User: What is the target, and where does the binder sit?

Expert: The target is a tetratricopeptide repeat protein from Pseudomonadota, possibly just one domain of it. The site combines a long helix rich in leucine and glutamate with neighbouring helices and loops bearing aromatic and acidic residues. All structures and binding outcomes here are computed, not measured.

User: The target sequence is: MRFAFIFLALTSFQSFSQDFESTESDILFLKIQELEQEIAELRNELETQAYLLEKLLNELESIGEESEAELTEEIVDEDIFRFEGINDSQSIDEVYDSAINALENDDLENAKRLLDFFLINFPDAERIPLVLFWLGEISFINGDIDDSFIYFLELVSNHEDHWRAPQSHKRLGDIYLSKDDLDNAKAKYNFVLKNYPNNSVSSIVLQILENME

The starting design, a 63-residue minibinder with two helices, is: MIRRMLERNLAMLERMRERVERRLADGGDDPDAAELRRLLEQIDQLEAAARFLIRRVDRARRR

Folding the sequences together gives this model.
């Protein structure tokens, strides 16, 4: 009986030591799972927001929002030219951020200038696919359909694995549709469905195909 | 109604940005930092698109 108590104390000490190491390892494992779960949740939520935004864009385009030439007149501003300094030593991020700021203010003329500058001066930058995407979008909005086609085609040809590639393929379809080239439009839309079945753009493309007569 | 939906979309993206930025600030050399920065790039893009569309909706309403 007395030796059983000593034996119990020793097993309790070993169990405590084992539990301490096991608990630390279990806590670390649970933390890693929590972090991976959070990233998965953020990714899924981001896809939801991308879908909603693409849906709203498609609805705005269906309503036939007027293109307004006088809006560009309001934003002619020499101060923007001075800010955008022609200094080649400026950081890649400064040029890109300036272009996005112009875009957010609906200053498409200056946004295009800065994005063209970026494309010419930083052709190997990681952000080139995003620059091409915006140049494609700006050109599409401006009715410069041939330029829009070139930008989106370059994105999907040279950056085929970029997360903007599915939407760029869809825009190529939209460009064909705007030219009443139904066969090539359908071919592009079907390409999106086949190659990007889980992307939010595929839901939009399905609606477009269903509405095509 | 489209403007309100765009504003809600933007607000959700901004909330997601705050979550990603807090985690990047806490993590330092977090092994997931590269993925978090990719998510942040995509959030930045979608926020820019949402703000652009809101501005265009507002301009169209004045007409």
């Amino acid at each position: 009986m007395r030796f059983a108590f000593i034996f119990l104390a020793l097993t309790s000490f070993q169990s405590f030591s084992q539990d301490f190491e096991s608990t630390e390892s279990d806590i670390l494992f649970l933390k890693i799972q929590e972090l991976e779960q959070e990233i998965a949740e953020l990714r899924n939520e981001l896809e939801t927001q991308a879908y909603l935004l693409e849906k709203l864009l498609n609805e705005l385009e269906s309503i036939g929002e007027e293109s307004e030439a006088e809006l560009t007149e309001e934003i002619v501003d020499e101060d923007i030219f001075r800010f955008e300094g022609i200094n080649d030593s400026q950081s890649i991020d400064e040029v890109y951020d300036s272009a996005i700021n112009a875009l957010e203010n609906d200053d498409l003329e200056n946004a295009k200038r800065l994005l063209d500058f970026f494309l010419i001066n930083f052709p190997d930058a990681e952000r080139i696919p995003l620059v091409l995407f915006w140049l494609g979008e700006i050109s599409f909005i401006n009715g410069d359909i041939d330029d829009s086609f070139i930008y989106f085609l370059e994105l999907v040809s040279n950056h085929e694995d970029h997360w903007r590639a599915p939407q760029s393929h869809k825009r190529l379809g939209d460009i064909y549709l705007s030219k009443d080239d139904l066969d090539n439009a359908k071919a592009k839309y079907n390409f999106v469905l086949k190659n990007y079945p889980n992307n939010s753009v595929s839901s939009i493309v399905l609606q477009i195909l269903e509405n095509m007569e | 109604m489209i403007r309100r939906m765009l504003e809600r979309n933007l607000a959700m993206l901004e909330r997601m940005r705050e979550r990603v930025e807090r985690r990047l600030a806490d993590g330092g050399d977090d092994p997931d930092a590269a993925e978090l920065r990719r998510l942040l790039e995509q959030i930045d893009q979608l926020e820019a698109a949402a703000r652009f569309l809101i501005r265009r909706v507002d301009r169209a309403r004045r007409r």

What do L46F and A60R do in the binder's second helix?

Expert: Together they are predicted to improve binding, and both are carried forward. The binder's Leu46 rests against target Leu46, Ala50 and Leu53. Phe46 keeps those partners and reaches target Trp163, so the ring plausibly fills this nonpolar space better. Binder Ala60 has no lasting contact, and Arg60 only grazes target Leu60 and Ile63. Neither substitution is tested alone.

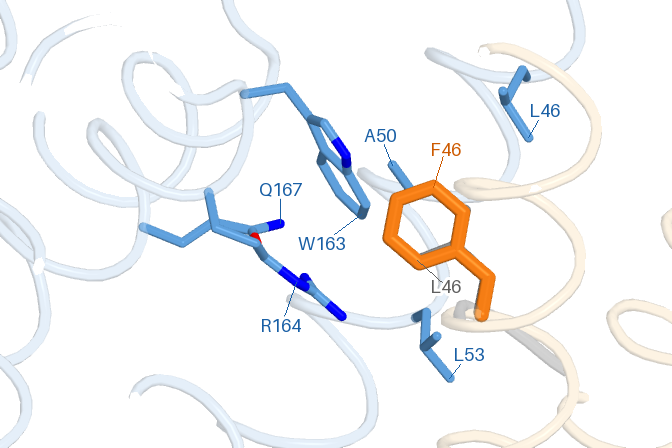
L46F beside target Leu46, Ala50, Leu53 and Trp163, with the old side chain gray, the new one orange and target residues blue. Each close-up shows one of several predicted models, with close polar atoms joined by dashes; only those that persist from model to model count as bonds in the text.

User: What about M16Q, in the first helix?

Expert: This mutant underperforms the best design so far by a wide margin in silico and is dropped. Binder Met16 lies against target Leu42, Glu45 and Leu46, whereas with Gln16 no reliable binding arrangement emerges. Glutamine is similar in length, but its polar amide probably suits the leucines poorly.

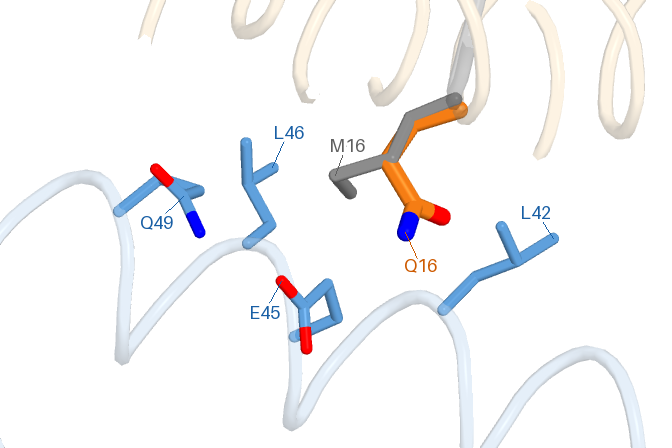
M16Q laid onto the earlier pose, near target Leu42, Glu45, Leu46 and Gln49.

User: How does D32Y fare, in the loop between the helices?

Expert: It is predicted to improve binding and joins the best design so far. Binder Asp32 touches only target Ile39. Tyr32 spreads across target Leu35, Glu36 and Ile39 and hydrogen-bonds to Glu36. Tyrosine seems suited to this mixed surface, offering a ring for the nonpolar residues and a hydroxyl for the acid.

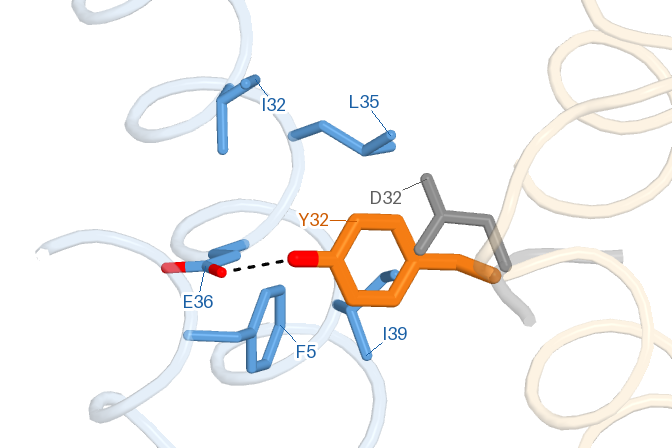
D32Y beside target Leu35, Glu36 and Ile39.

User: And R59E with R63Y, at the binder's C-terminal end?

Expert: The pair is predicted to impair binding severely and is discarded. Binder Arg59 forms a salt bridge and a backbone hydrogen bond with target Asp106, while Arg63 has no stable partner in the best design so far. The mutant cannot be placed with confidence. Repulsion between Glu59 and Asp106 is a plausible cause, though Tyr63 may contribute.

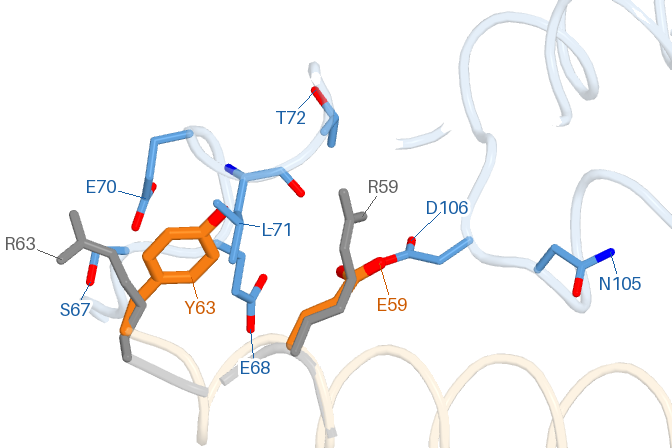
R59E and R63Y laid onto the earlier pose, near target Glu68, Glu70, Leu71 and Asp106.

User: What happens with L13M and E41R, one in each helix?

Expert: In silico this mutant underperforms badly, so neither is kept. Binder Met13 retains leucine's contact with target Gln49 and adds target Leu46. Binder Glu41, however, sits against target Leu130 and hydrogen-bonds to Trp163, and Arg41 does neither. The binder shifts, and its Gln45 loses a hydrogen bond to target Tyr96. Arginine's side chain cannot accept a hydrogen bond from tryptophan, which may explain part of the result.

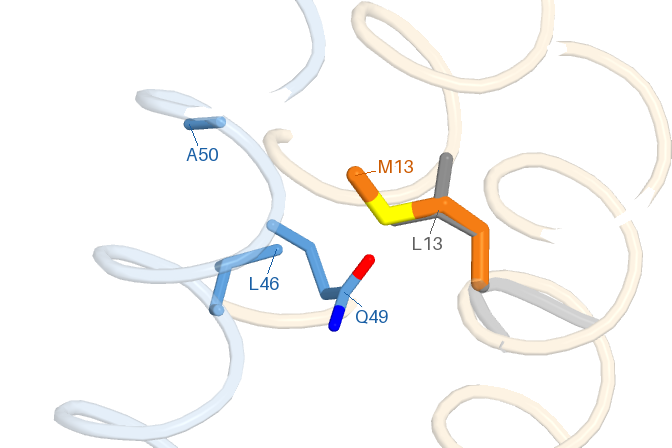
L13M near target Leu46, Gln49 and Ala50, with the old binder laid onto the new pose.

User: What do E41I and R63P do?

Expert: They are predicted to impair binding greatly and are not retained. Binder Ile41 leaves glutamate's partners, target Leu130 and Trp163, for Ile100, Leu103 and Trp134. Binder Pro63, like the arginine, makes no lasting contact. The binder moves, separating its Gln42 from target Trp163 and its Gln45 from target Tyr96. The new nonpolar contacts apparently cannot replace the original arrangement, although proline's role is unresolved.

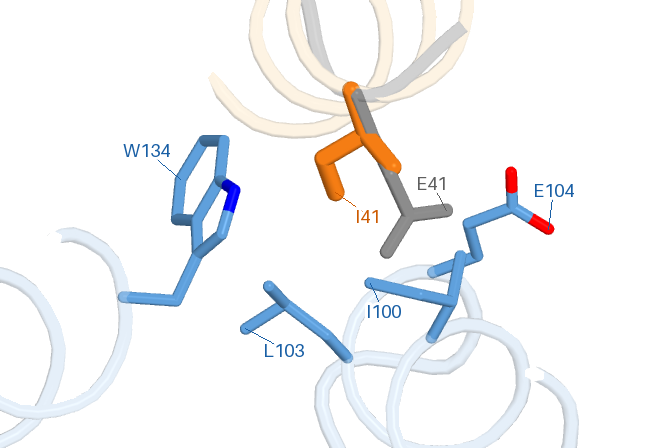
E41I near target Ile100, Leu103 and Trp134, with the old binder laid onto the new pose.

User: How about M16I together with F52Y?

Expert: This mutant falls far short in silico and is dropped. Of methionine's partners, target Leu42, Glu45 and Leu46, binder Ile16 keeps only Glu45. Binder Phe52 nestles against target Leu103, Asp106, Leu108 and Ile141, but Tyr52 holds none of them, and the pose changes. Branched isoleucine may lack the reach, or tyrosine's hydroxyl may not fit a largely nonpolar patch; the pairing leaves both possibilities open.

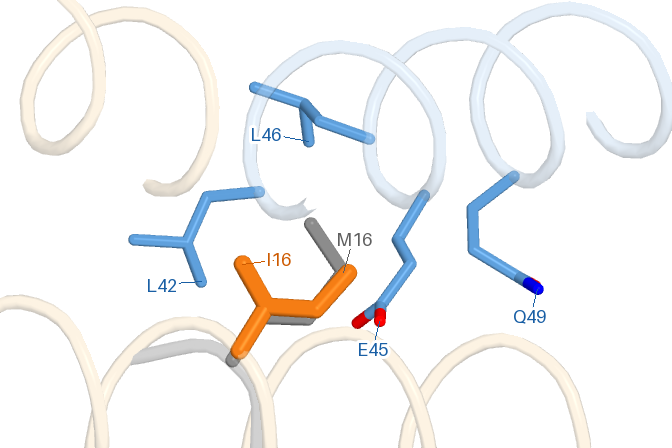
M16I near target Leu42, Glu45 and Leu46, with the old binder laid onto the new pose.

User: What does A48V do in the second helix?

Expert: It outperforms the best design so far in silico and is carried forward. Binder Ala48 touches target Glu104 and Trp134, and Val48 adds Ile100 and Leu103. Its extra methyl groups probably fill a small hydrophobic gap. That seems to outweigh binder Gln45 losing its hydrogen bond to target Arg164 and its packing against Trp134.

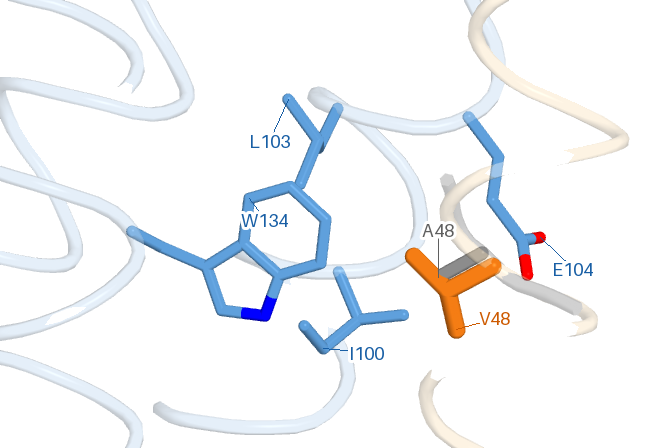
A48V among target Ile100, Leu103, Glu104 and Trp134.

User: And L13F with Q45E?

Expert: The two are predicted to improve binding, and both stay. Binder Leu13 touches only target Gln49, while Phe13 also reaches target Leu46 and Leu53. Binder Glu45 repeats glutamine's contacts, hydrogen-bonding to target Tyr96 and Trp134 and lying against Leu130 and Trp163. The ring may cover the leucines better, and a carboxylate may accept stronger hydrogen bonds, but their contributions cannot be separated.

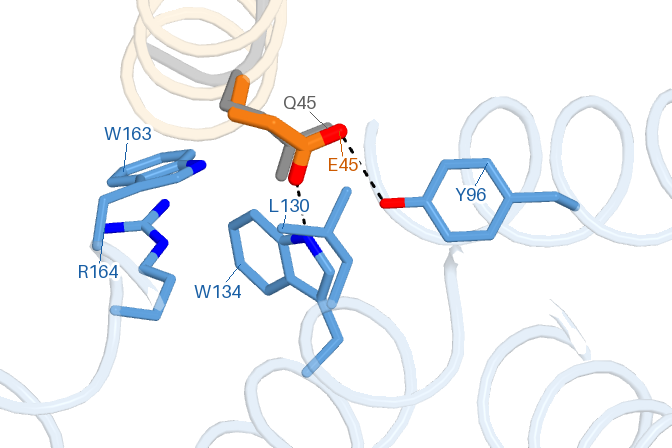
Q45E among target Tyr96, Leu130, Trp134, Trp163 and Arg164.

User: What comes of N9Q, in the first helix?

Expert: N9Q is predicted to impair binding, so asparagine remains. Both binder residues hydrogen-bond to the side chain and backbone of target Gln49, and Gln9 also touches target Leu53. Elsewhere, some contacts form, while binder Met16 loses target Gln49 and binder Ala49 loses target Trp134. The longer side chain may nudge the binder, but the contacts give no clear explanation.

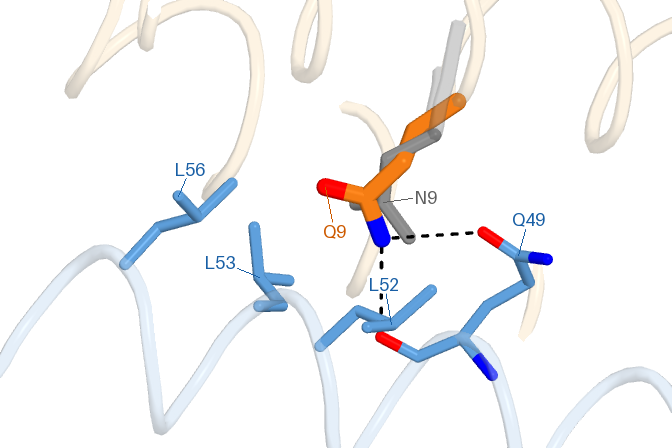
N9Q near target Gln49, Leu52, Leu53 and Leu56.

User: What if M16Q is paired with V57A?

Expert: The mutant underperforms heavily in silico and is discarded. Binder Gln16 only brushes target Leu42, Glu45, Leu46 and Gln49, where methionine packs closely. Binder Ala57 gives up valine's contact with target Leu60. Because M16Q alone is already very unfavourable in the earlier prediction, the cost of V57A is unclear.

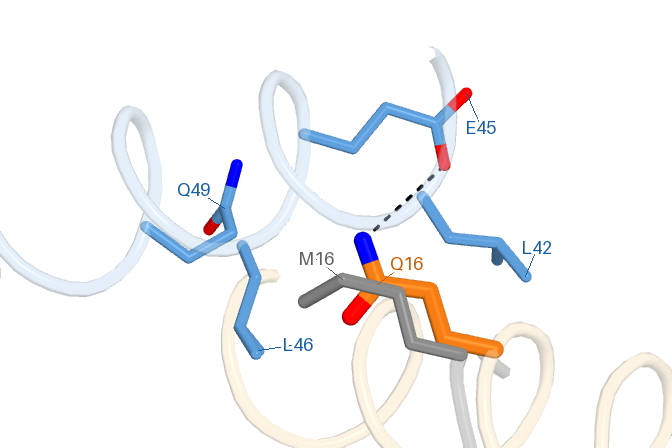
M16Q beside target Leu42, Glu45, Leu46 and Gln49.

User: How do Q42I and V48T fare in the second helix?

Expert: Together they are predicted to impair binding, and neither is adopted. Binder Ile42 touches target Leu46 and Trp163, just as glutamine does. Binder Thr48 keeps valine's contacts with target Ile100, Glu104 and Trp134 and adds a hydrogen bond to Glu104. Nothing obvious is lost, so the contacts do not explain the decline.

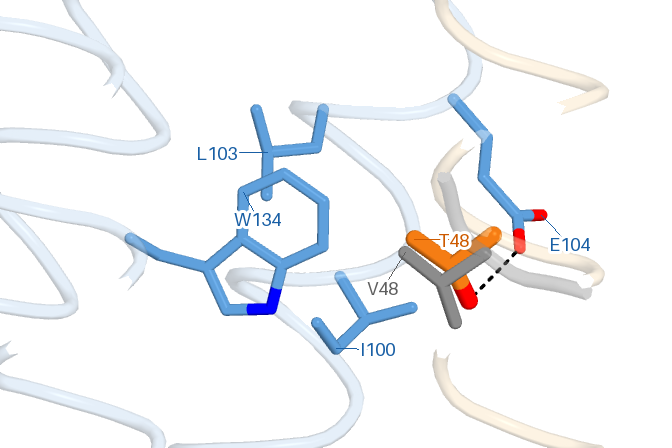
V48T among target Ile100, Leu103, Glu104 and Trp134.

User: What about R59H?

Expert: Predicted binding is essentially unchanged, and the best design so far keeps arginine. Binder His59 still lies against target Asp106, with a hydrogen bond replacing the salt bridge. This suggests that a hydrogen-bond donor is enough here.

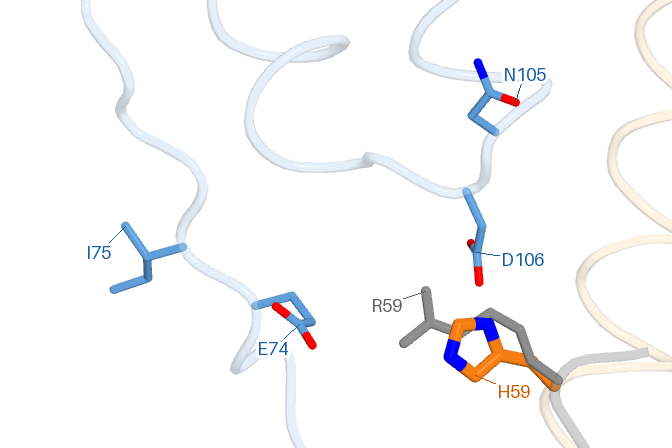
R59H near target Asn105 and Asp106.

User: And D29G, in the connecting loop?

Expert: It performs about the same in silico and is not carried forward. Neither Asp29 nor Gly29 of the binder holds on to the target, which probably explains the tolerance, despite small contact changes elsewhere.

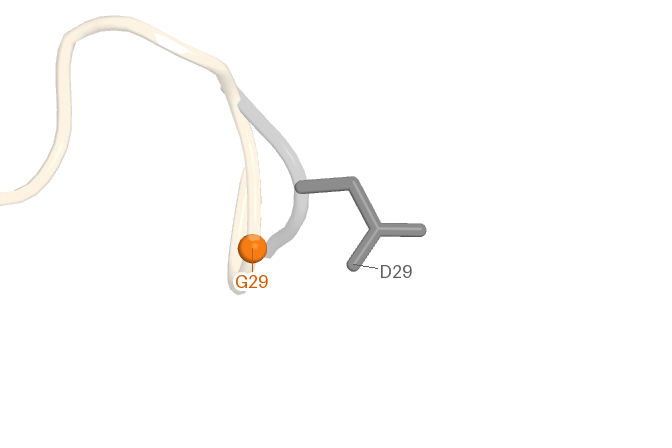
D29G, with no target residue close enough to be drawn.

User: What do E35D and E41K do in the second helix?

Expert: They are predicted to impair binding sharply and are dropped. Binder Glu35 lies against target Ile39 and forms a salt bridge with Arg43, which the shorter Asp35 hardly reaches. Binder Lys41 loses glutamate's contacts with target Leu130 and Trp163 and merely skims Glu126. Either loss could matter. Every replacement of binder Glu41 accompanies a large decline, though always alongside another substitution.

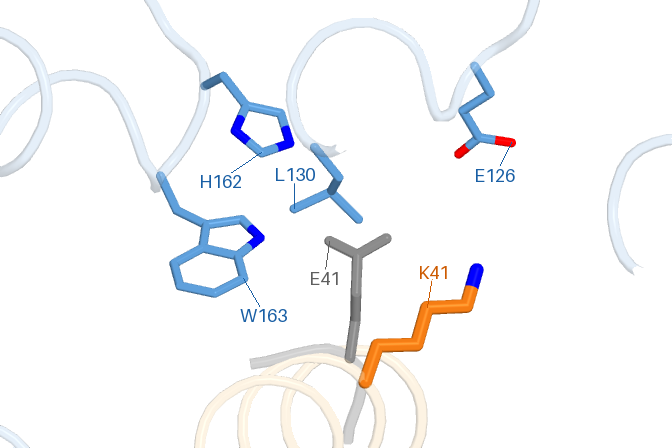
E41K near target Glu126, Leu130, His162 and Trp163.

User: How does Q42I do by itself?

Expert: It underperforms in silico, so glutamine stays. Binder Ile42 retains target Leu46 and Trp163, but neighbouring binder Glu41 loses target Leu130 and its hydrogen bond to Trp163. The branched side chain may disturb the local fit. Q42I could therefore account for the decline seen with V48T, leaving threonine's effect uncertain.

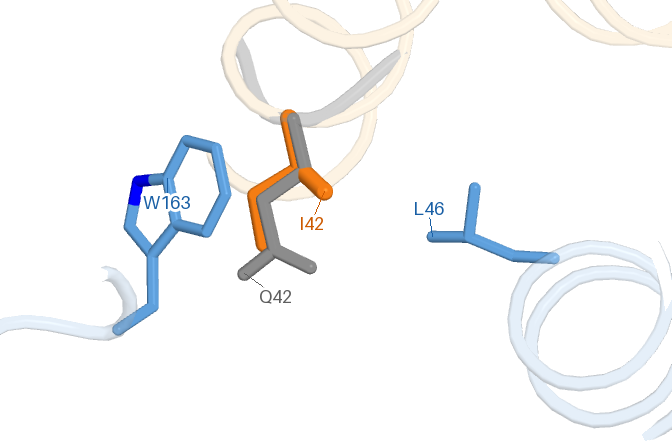
Q42I beside target Leu46 and Trp163.

User: What happens with R19A and R51Y?

Expert: The pair is predicted to impair binding and is left out. Binder Arg19 forms salt bridges with target Glu41 and Glu45 and rests on Leu42, whereas Ala19 scarcely touches that leucine. Binder Tyr51 still meets target Glu104 but lacks arginine's salt bridge. Removing positive charges from this acidic surface is a likely cause, though neither position is isolated.

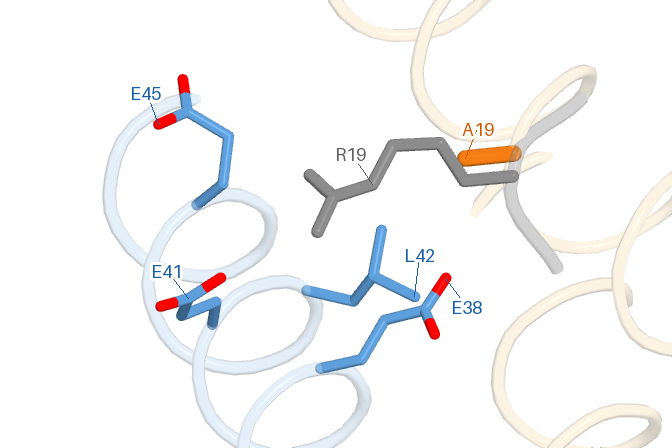
R19A near target Glu38, Glu41, Leu42 and Glu45.

User: And M12Q with R59N?

Expert: This mutant is level with the best design so far in silico, and does not replace it. Binder Gln12 touches target Gln49 as methionine does, and binder Asn59 trades arginine's salt bridge to target Asp106 for a hydrogen bond. As with histidine, a polar partner for Asp106 appears sufficient.

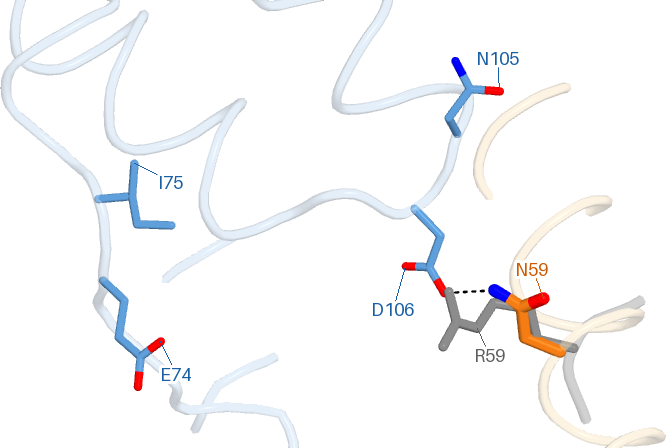
R59N near target Asn105 and Asp106.

User: Which design is best overall?

Expert: The one carrying L13F, D32Y, Q45E, L46F, A48V and A60R. It far outperforms the start in silico, and its interface is predicted with confidence.

Its sequence is: MIRRMLERNLAMFERMRERVERRLADGGDDPYAAELRRLLEQIDEFEVAARFLIRRVDRRRRR

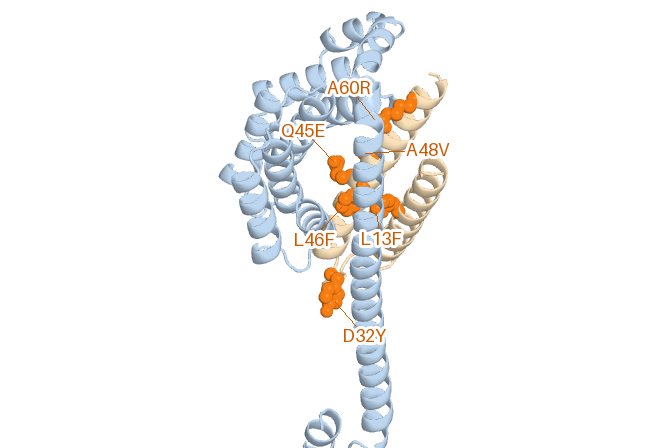
The final complex, with the target pale blue, the binder pale orange and side chains that differ from the start as orange spheres.

User: What does this target want from a binder?

Expert: The predictions favor close nonpolar cover of the target's long helix, with methionine at binder position 16, tyrosine at 32 and, on evidence from paired substitutions, phenylalanine at 13 and 46. Against the neighbouring helices, they favor valine at binder position 48 and probably phenylalanine at 52.

They also favor polar groups of suitable reach: binder Asn9 at target Gln49, binder Glu41 and Gln42 at target Trp163, and binder Glu45 at target Tyr96 and Trp134. Binder Arg19 and Arg51 match target glutamates, and binder Glu35 matches target Arg43. Binder position 59 accepts arginine, histidine or asparagine, while 12 and 29 appear tolerant.

The clearest binder substitutions to avoid are glutamine at 9 or 16 and isoleucine at 42. Paired mutants also caution against replacing Glu41, shortening Glu35, removing Arg19 and Arg51, or placing isoleucine at 16, tyrosine at 52 or an acid at 59.